# Side-chain replacements in a minibinder against a Barstar family protein

Target, a Barstar family protein: MWAPYDSQGRAAWLDLTTRAWRVPTPRPDRSGGEYHLDGRFVTDVPGLHCAIAEALLGPGRYFGREWNAFKDCLCGGFGVAPPFTLTWHDSEVAHRALADVVEDPEGQLSYFEEIVQLLERRGVTVVLR

Starting minibinder, 78 residues: SKEEKEREKELKRKAEEKYEVLVEVPEDLIKKGFDNLIDSLLKDWFEIMIIMLKEEDFKDEKIEKAIEKLKKRYKELL

Predicted complex (target, then binder):
């Protein structure tokens, strides 16, 4: 659904998910599961956050629209919380596409690498394929 | 028990509030001028909204009514 859109359209999709996320009935977080991310379309930062939310919660669901919100979602309350396993298929797409995108300008990691590191620090097993 | 009945009432009231928010059309996105994308975005969002309503255990009749309302309002906005 979000994959055919450019970065602006993907950001609009995230805006729709952000507006709706407060509506669902609160449910306990799931832990210990295995999730699969389709990495074929992760070509920009909005696409990365669309793909993560879709992998963890399904289409149209919300798991952060940017770095800080994503960090907050990993603390729980959004339907999934660590520990869990995330298998990231075709991860080289994001690795290459986001190679020059940085979250920490003083760090040596790309945005993709920062996302993977954050996930691992929070107790997620990341399997890059 | 009385406590169980009160809890069930509150859950139903909250479910109705959530139904209304989920079926609301995001008018400000339409106004922002994503004109070449807005038709596709809204159609895709309607599909997701239907999935969410089913996951929240709304009856098929209520989901069909929401679809009819959204189609009518979509035509009025575009």
């Amino acid at each position: 659904m979000w994959a055919p859109y450019d970065s602006q359209g993907r950001a609009a999709w995230l805006d729709l998910t952000t507006r709706a996320w407060r509506v669902p009935t609160p449910r306990p977080d799931r832990s210990g599961g295995e999730y699969h991310l389709d990495g074929r379309f992760v070509t920009d930062v909005p696409g990365l956050h669309c793909a993560i939310a879709e992998a963890l919660l399904g289409p149209g669901r919300y798991f952060g629209r940017e770095w800080n919100a994503f960090k907050d979602c990993l603390c729980g309350g959004f339907g999934v919380a660590p520990p869990f396993t995330l298998t990231w298929h075709d991860s080289e797409v994001a690795h290459r596409a986001l190679a020059d995108v940085v979250e920490d300008p003083e760090g040596q990691l790309s945005y993709f690498e920062e996302i993977v590191q954050l996930l691992e620090r929070r107790g997620v097993t990341v399997v890059l394929r | 028990s009385k406590e169980e009945k009160e809890r069930e009432k509150e859950l139903k009231r909250k479910a109705e509030e959530k139904y209304e928010v989920l079926v609301e059309v995001p008018e400000d996105l339409i106004k922002k001028g994503f004109d070449n994308l807005i038709d596709s975005l809204l159609k895709d969002w309607f599909e997701i909204m239907i999935i969410m309503l089913k996951e929240e255990d709304f009856k098929d009749e209520k989901i069909e009514k929401a679809i009819e309302k959204l189609k009518k309002r979509y035509k009025e906005l575009l």

The target site combined helical residues, including Trp13, Asp15, Leu16, Arg19 and Ala20, with loop residues such as Tyr5, Val23 to Thr25, Arg27 and Pro59 to Arg61. All structures and outcomes here were computed predictions, not measurements, and real binding may differ.

Each mutant was built on and compared with the template, the best design up to that point. Residues belong to the binder unless identified as the target's.

## Lysine 18 to glutamate, methionine 52 to isoleucine

Lys18 sat in the first helix and Met52 in the second. Their contacts were unknown, since the starting design could not be placed reliably on the target. With these replacements, predicted binding suffered. The mutant's placement was also uncertain, so contacts offered no explanation.

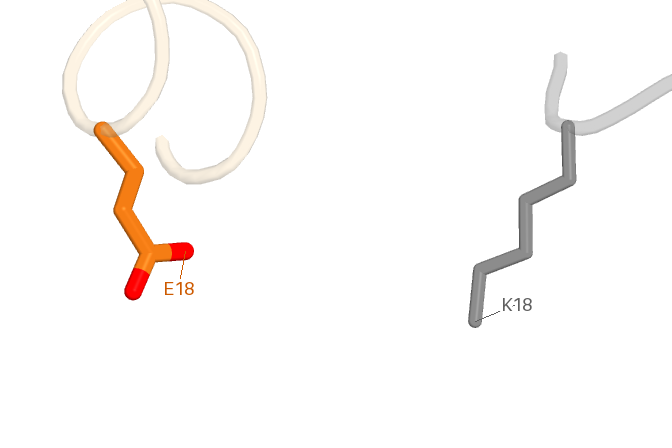
Lysine 18 to glutamate, with the template overlaid on the mutant and no target residue in range; close-ups show old side chains in gray, new ones in orange and target residues in blue. Only one of the repeated predictions is pictured each time, with dashes for its possible hydrogen bonds; some don't hold up in repeat predictions, and the text doesn't count them.

## Glutamate 56 to lysine

Glu56, in a loop just past the second helix, had no assignable partner. The predicted outcome of reversing its charge was a loss of binding. No dependable complex emerged to show why.

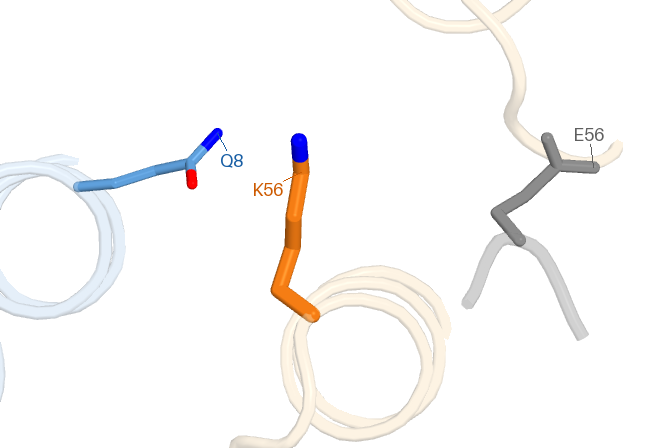
Glutamate 56 to lysine near target Gln8, with the template overlaid on the mutant.

## Glutamate 17 to glutamine, valine 21 to isoleucine

Both residues lay in the first helix, their contacts unresolved. The bottom line was that predicted binding stayed about the same. The binder's position remained unsettled, and neither replacement was kept.

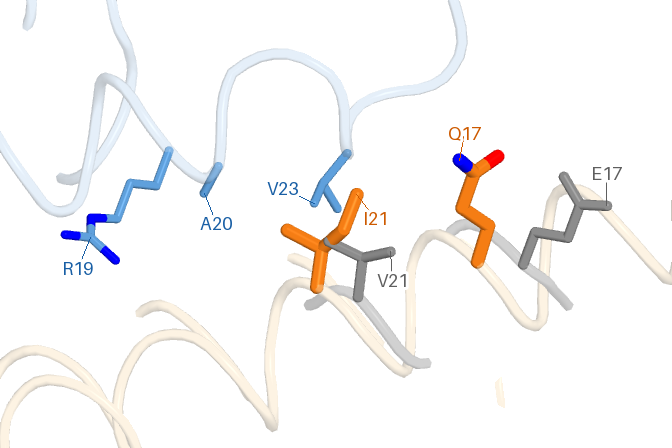
Glutamate 17 to glutamine and valine 21 to isoleucine, with target Arg19, Ala20 and Val23.

## Leucine 29 to asparagine, leucine 41 to aspartate

These leucines, in the first and second helices respectively, had no established contacts. Our model estimated that replacing them diminished binding. It gave no trustworthy interface, though exchanging leucines for polar residues less suited to helices may have weakened the fold.

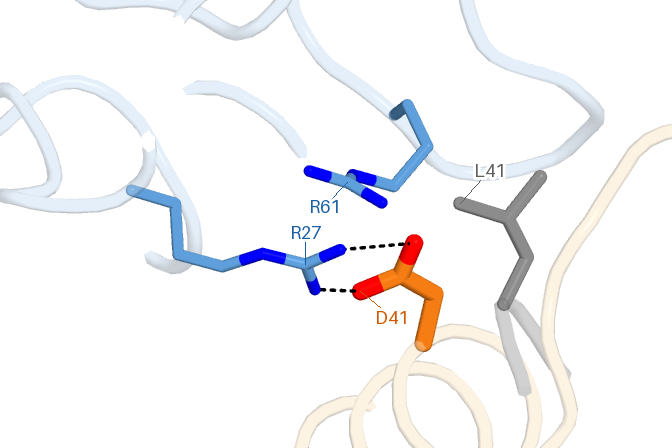
Leucine 41 to aspartate near target Arg27 and Arg61, with the template overlaid on the mutant.

## Lysine 18 to histidine, aspartate 44 to tryptophan

Neither Lys18 nor Asp44, in the second helix, had a known partner. Introduced together, the replacements were a setback for predicted binding. The complex stayed too uncertain to suggest a cause.

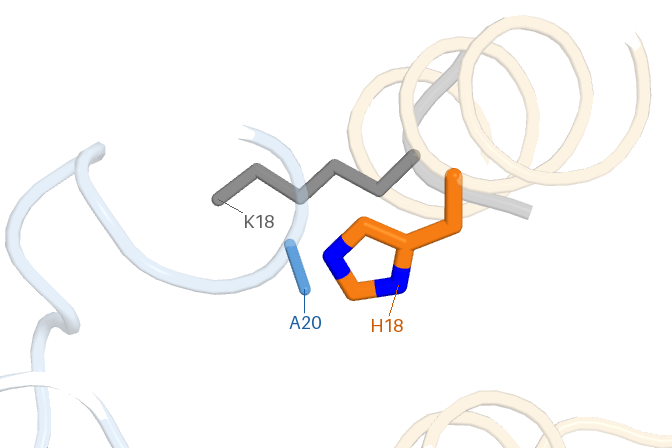
Lysine 18 to histidine near target Ala20, with the template overlaid on the mutant.

## Glutamate 56 to tryptophan

Loop residue Glu56, its contacts still undefined, gave way to a large aromatic side chain. Under this replacement, modelled binding was worse. Again there was no reliable interface to interpret.

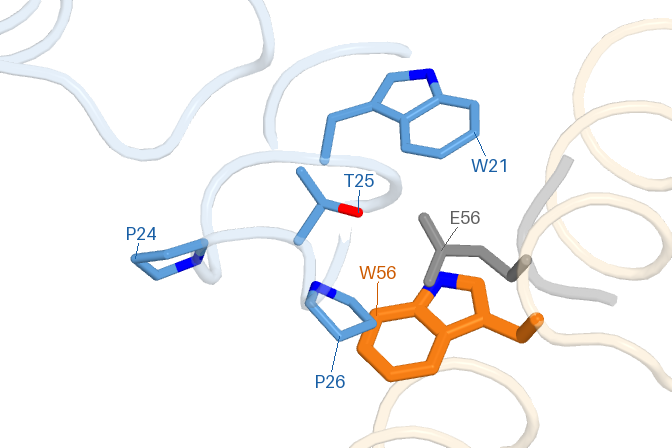
Glutamate 56 to tryptophan near target Trp21, Pro24, Thr25 and Pro26, with the template overlaid on the mutant.

## Valine 21 to isoleucine, proline 26 to lysine

Val21 and Pro26 lay within the first helix, without assignable contacts. With this pair, predicted binding improved greatly, and the mutant became the template.

The binder now had a credible position, yet neither new residue touched the target consistently. Proline lacks the backbone amide hydrogen that a helix uses for hydrogen bonding, so its removal plausibly steadied the first helix. Ile21 had made little difference alongside Gln17, which pointed toward position 26, but that replacement was never tested alone.

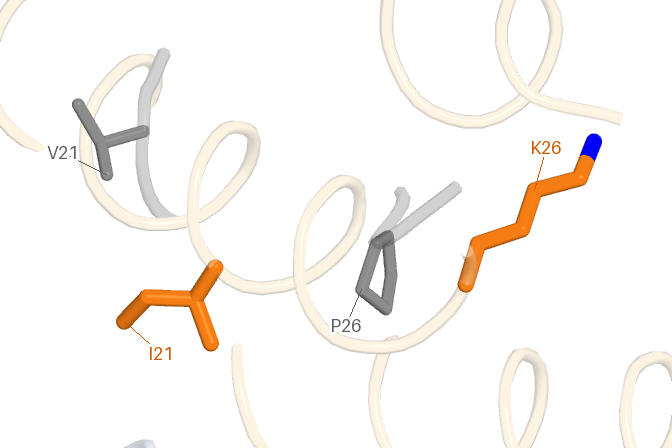
Valine 21 to isoleucine and proline 26 to lysine, with the template overlaid on the mutant and no target residue in range.

## Glutamate 47 to aspartate, isoleucine 48 to lysine

In the second helix, Glu47 grazed target Met1, while Ile48 nestled against target Met1, Trp13, Pro59 and Gly60. The computed outcome was a large loss of binding. The binder could no longer be placed reliably. A charge on that largely nonpolar patch was the likely cause, although aspartate could also have weakened the helix.

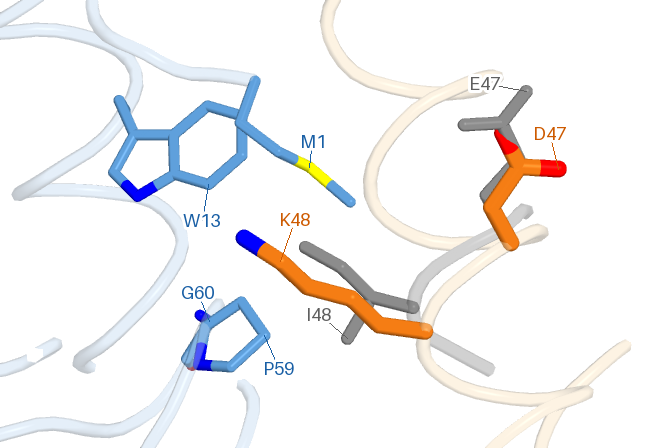
Glutamate 47 to aspartate and isoleucine 48 to lysine, overlaid on the template's pose, with target Met1, Trp13, Pro59 and Gly60.

## Valine 25 to tryptophan, isoleucine 48 to phenylalanine

Val25, in the first helix, rested on target Leu16, and Ile48 covered the patch around target Trp13. The bottom line was much poorer predicted binding.

Trp25 hydrogen-bonded to the backbone of target Ala12 and touched target Asp15, Leu16 and Arg19, while Leu29 gained contact with target Ala12. Phe48 kept target Trp13, Pro59 and Gly60 but lost Met1, and the binder's Trp45 lost target Thr17 and Gly60. One or both rings may have disturbed a close fit, outweighing the added contacts.

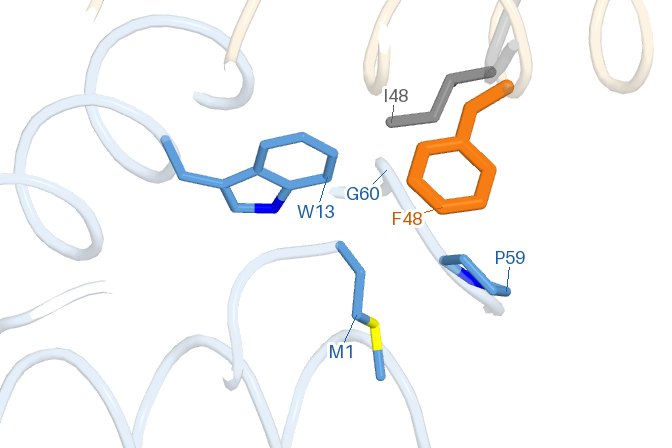
Isoleucine 48 to phenylalanine, with target Met1, Trp13, Pro59 and Gly60.

## Glutamate 17 to glutamine, lysine 18 to tyrosine

Neither of these first-helix residues had made lasting contact with the target. Our model estimated that the replacements boosted binding greatly, and both entered the template.

Gln17, Tyr18 and the unchanged Lys14 all gathered around target Val23. Ile21 reached target Ala20, and Glu56 hydrogen-bonded to the backbone of target Thr25. Uncharged side chains, one of them aromatic, probably suited the nonpolar valine better, though their separate contributions were unresolved.

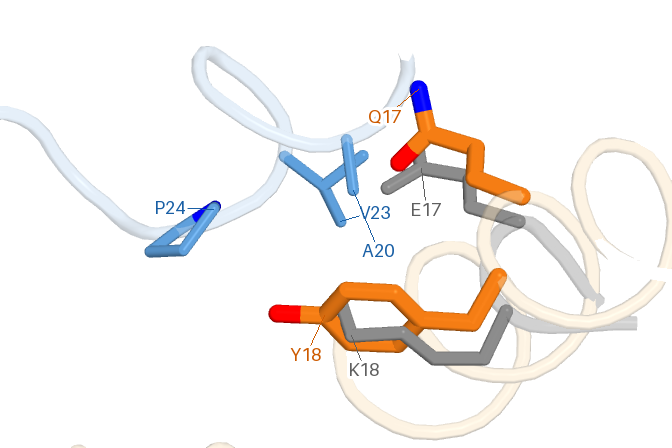
Glutamate 17 to glutamine and lysine 18 to tyrosine near target Ala20, Val23 and Pro24, with the previous template overlaid on the mutant.

## Tyrosine 18 to leucine, phenylalanine 34 to proline

Tyr18 lay against target Val23, and Phe34, in the loop between the first two helices, against target Gln8. Introduced into this binder, the pair was a major setback for predicted binding.

Leu18 still touched target Val23, but Pro34 had no stable partner. Leu41, Leu42 and Met49 gained contacts, whereas Leu37 lost target Gly9, Asp44 lost target Trp13, and Glu55 lost its salt bridge to target Arg61. The second helix had apparently shifted, and either replacement could have been responsible.

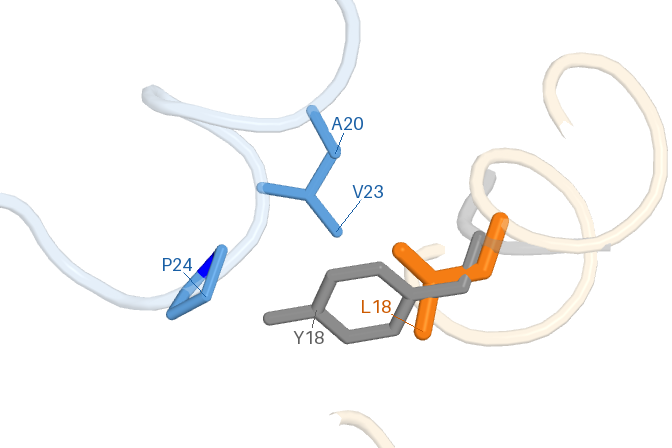
Tyrosine 18 to leucine, with target Ala20, Val23 and Pro24.

## Glutamate 24 to proline, methionine 52 to glutamate

Glu24, in the first helix, formed a salt bridge with target Arg19, and Met52 touched target Gly60. Under these replacements, modelled binding was worse.

Pro24 touched target Arg19 without pairing with its charge, and may have distorted the helix. Glu52 bridged to target Arg61, but Glu55 lost that same partner, so the new salt bridge seemed merely to displace an existing one.

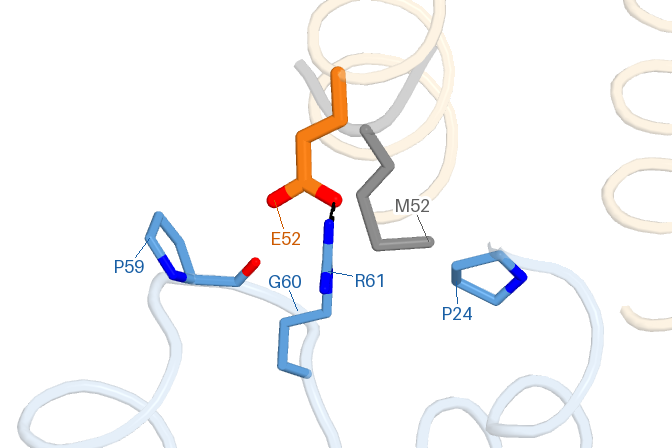
Methionine 52 to glutamate, with target Pro24, Pro59, Gly60 and Arg61.

## Isoleucine 21 to valine, aspartate 28 to tryptophan

Along the first helix, Ile21 met target Arg19 and Ala20, and Asp28 sat near the like charge of target Asp15. With this pair, predicted binding suffered.

Val21 kept the same partners and Trp28 reached target Ala12, but Val25 lost target Arg19. Tryptophan's bulk or valine's shorter reach may have cost more than any relief from repulsion was worth.

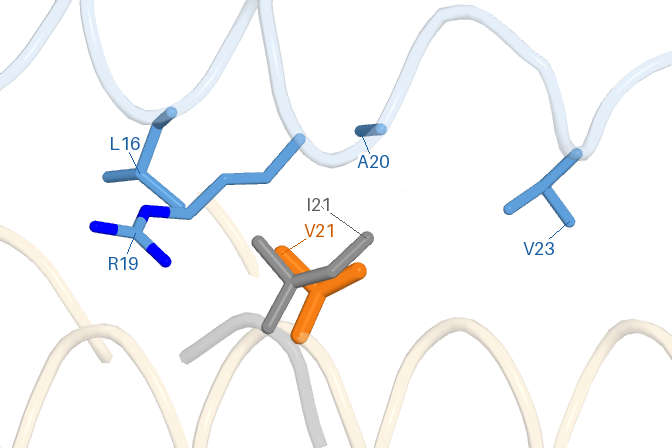
Isoleucine 21 to valine, with target Leu16, Arg19, Ala20 and Val23.

## Tyrosine 18 to leucine, methionine 52 to glutamate

In the template, Tyr18 contacted target Val23 and Met52 contacted target Gly60. The predicted outcome was a large loss of binding.

Leu18 retained its partner, while Glu52 touched target Pro24 and bridged to target Arg27 and Arg61. Leu42 and Met49 gained contacts, but Asp44 again lost target Trp13 and Glu55 lost target Arg61. Both Leu18 mutants shared these losses and a steep decline, suggesting, without proving, that the tyrosine mattered.

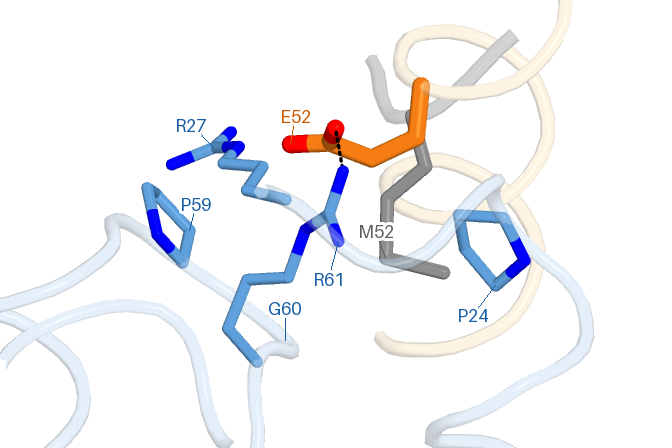
Methionine 52 to glutamate, with target Pro24, Arg27, Pro59, Gly60 and Arg61.

## Isoleucine 30 to lysine, glutamate 56 to glycine

Ile30, in the first helix, had no persistent target contact, while Glu56 hydrogen-bonded to target Thr25, including its backbone. The bottom line was poorer predicted binding. Neither new residue engaged the target steadily. Lost hydrogen bonds and a looser loop were plausible causes, though Lys30 might also have affected the fold.

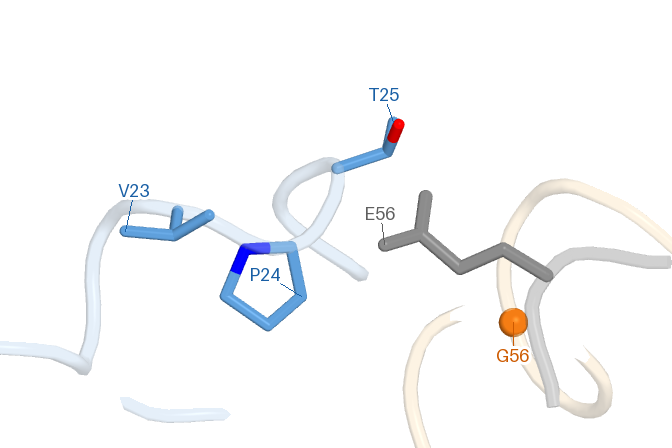
Glutamate 56 to glycine, with target Val23, Pro24 and Thr25.

## Methionine 52 to phenylalanine

Met52, late in the second helix, touched only Gly60 of the target. Introduced alone, phenylalanine was an improvement for predicted binding, and it joined the template.

Phe52 kept target Gly60 and added target Pro24 and Arg61. Its flat ring probably filled the space between these target loops. Unlike glutamate at this position, it left Glu55 paired with target Arg61.

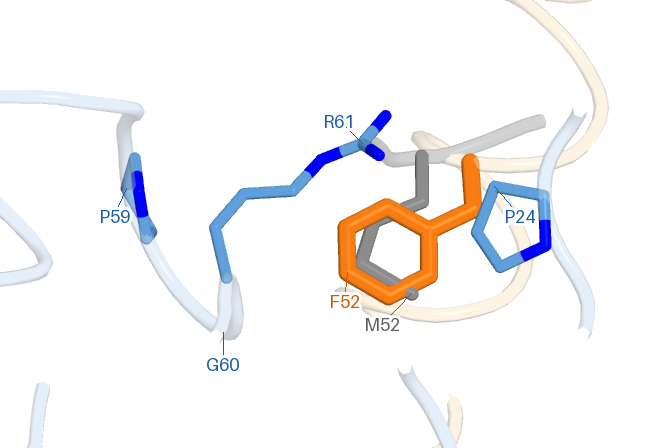
Methionine 52 to phenylalanine, with target Pro24, Pro59, Gly60 and Arg61.

## Glutamate 55 to tyrosine

Glu55, ending the second helix, formed salt bridges with target Arg27 and Arg61. Under this replacement, computed binding was worse. Tyr55 offered only a hydrogen bond from its backbone to target Arg27, suggesting that these arginines were better served by a negative charge.

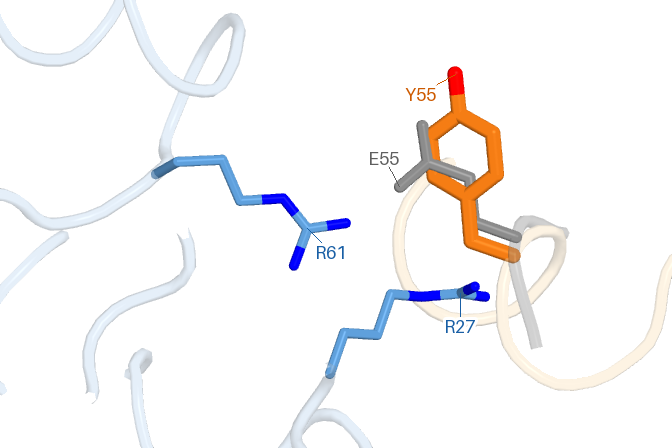
Glutamate 55 to tyrosine, with target Arg27 and Arg61.

## The final template and the target's preferences

The best design carried glutamate 17 to glutamine, lysine 18 to tyrosine, valine 21 to isoleucine, proline 26 to lysine and methionine 52 to phenylalanine. It was predicted to bind far better than the start, with a confidently modelled interface.

Final sequence: SKEEKEREKELKRKAEQYYEILVEVKEDLIKKGFDNLIDSLLKDWFEIMIIFLKEEDFKDEKIEKAIEKLKKRYKELL

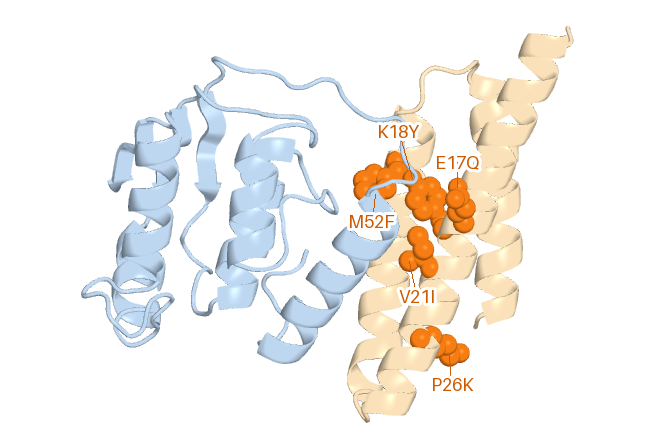
The final complex, with the target pale blue, the binder pale orange and the replaced side chains as orange spheres.

The predictions favored a proline-free first helix, with uncharged Gln17 and aromatic Tyr18 joining Lys14 around target Val23, and branched nonpolar Ile21 and Val25 covering target Leu16, Arg19 and Ala20. In the second helix, Leu37, Ser40, Leu41 and Asp44 surrounded target Tyr5, hydrophobic Trp45 and Ile48 covered target Trp13 and Gly60, and aromatic Phe52 spanned the target loops. Several of these positions were never varied.

Around this core, the predictions favored glutamates: Glu24 for target Arg19, Glu55 for target Arg27 and Arg61, and Glu56 for target Thr25. They disfavored exchanging Glu55 for tyrosine and, on the weaker evidence of paired replacements, charge at 48 or 52, extra bulk at 25, 28 or 48, leucine at 18, and proline at 24 or 34.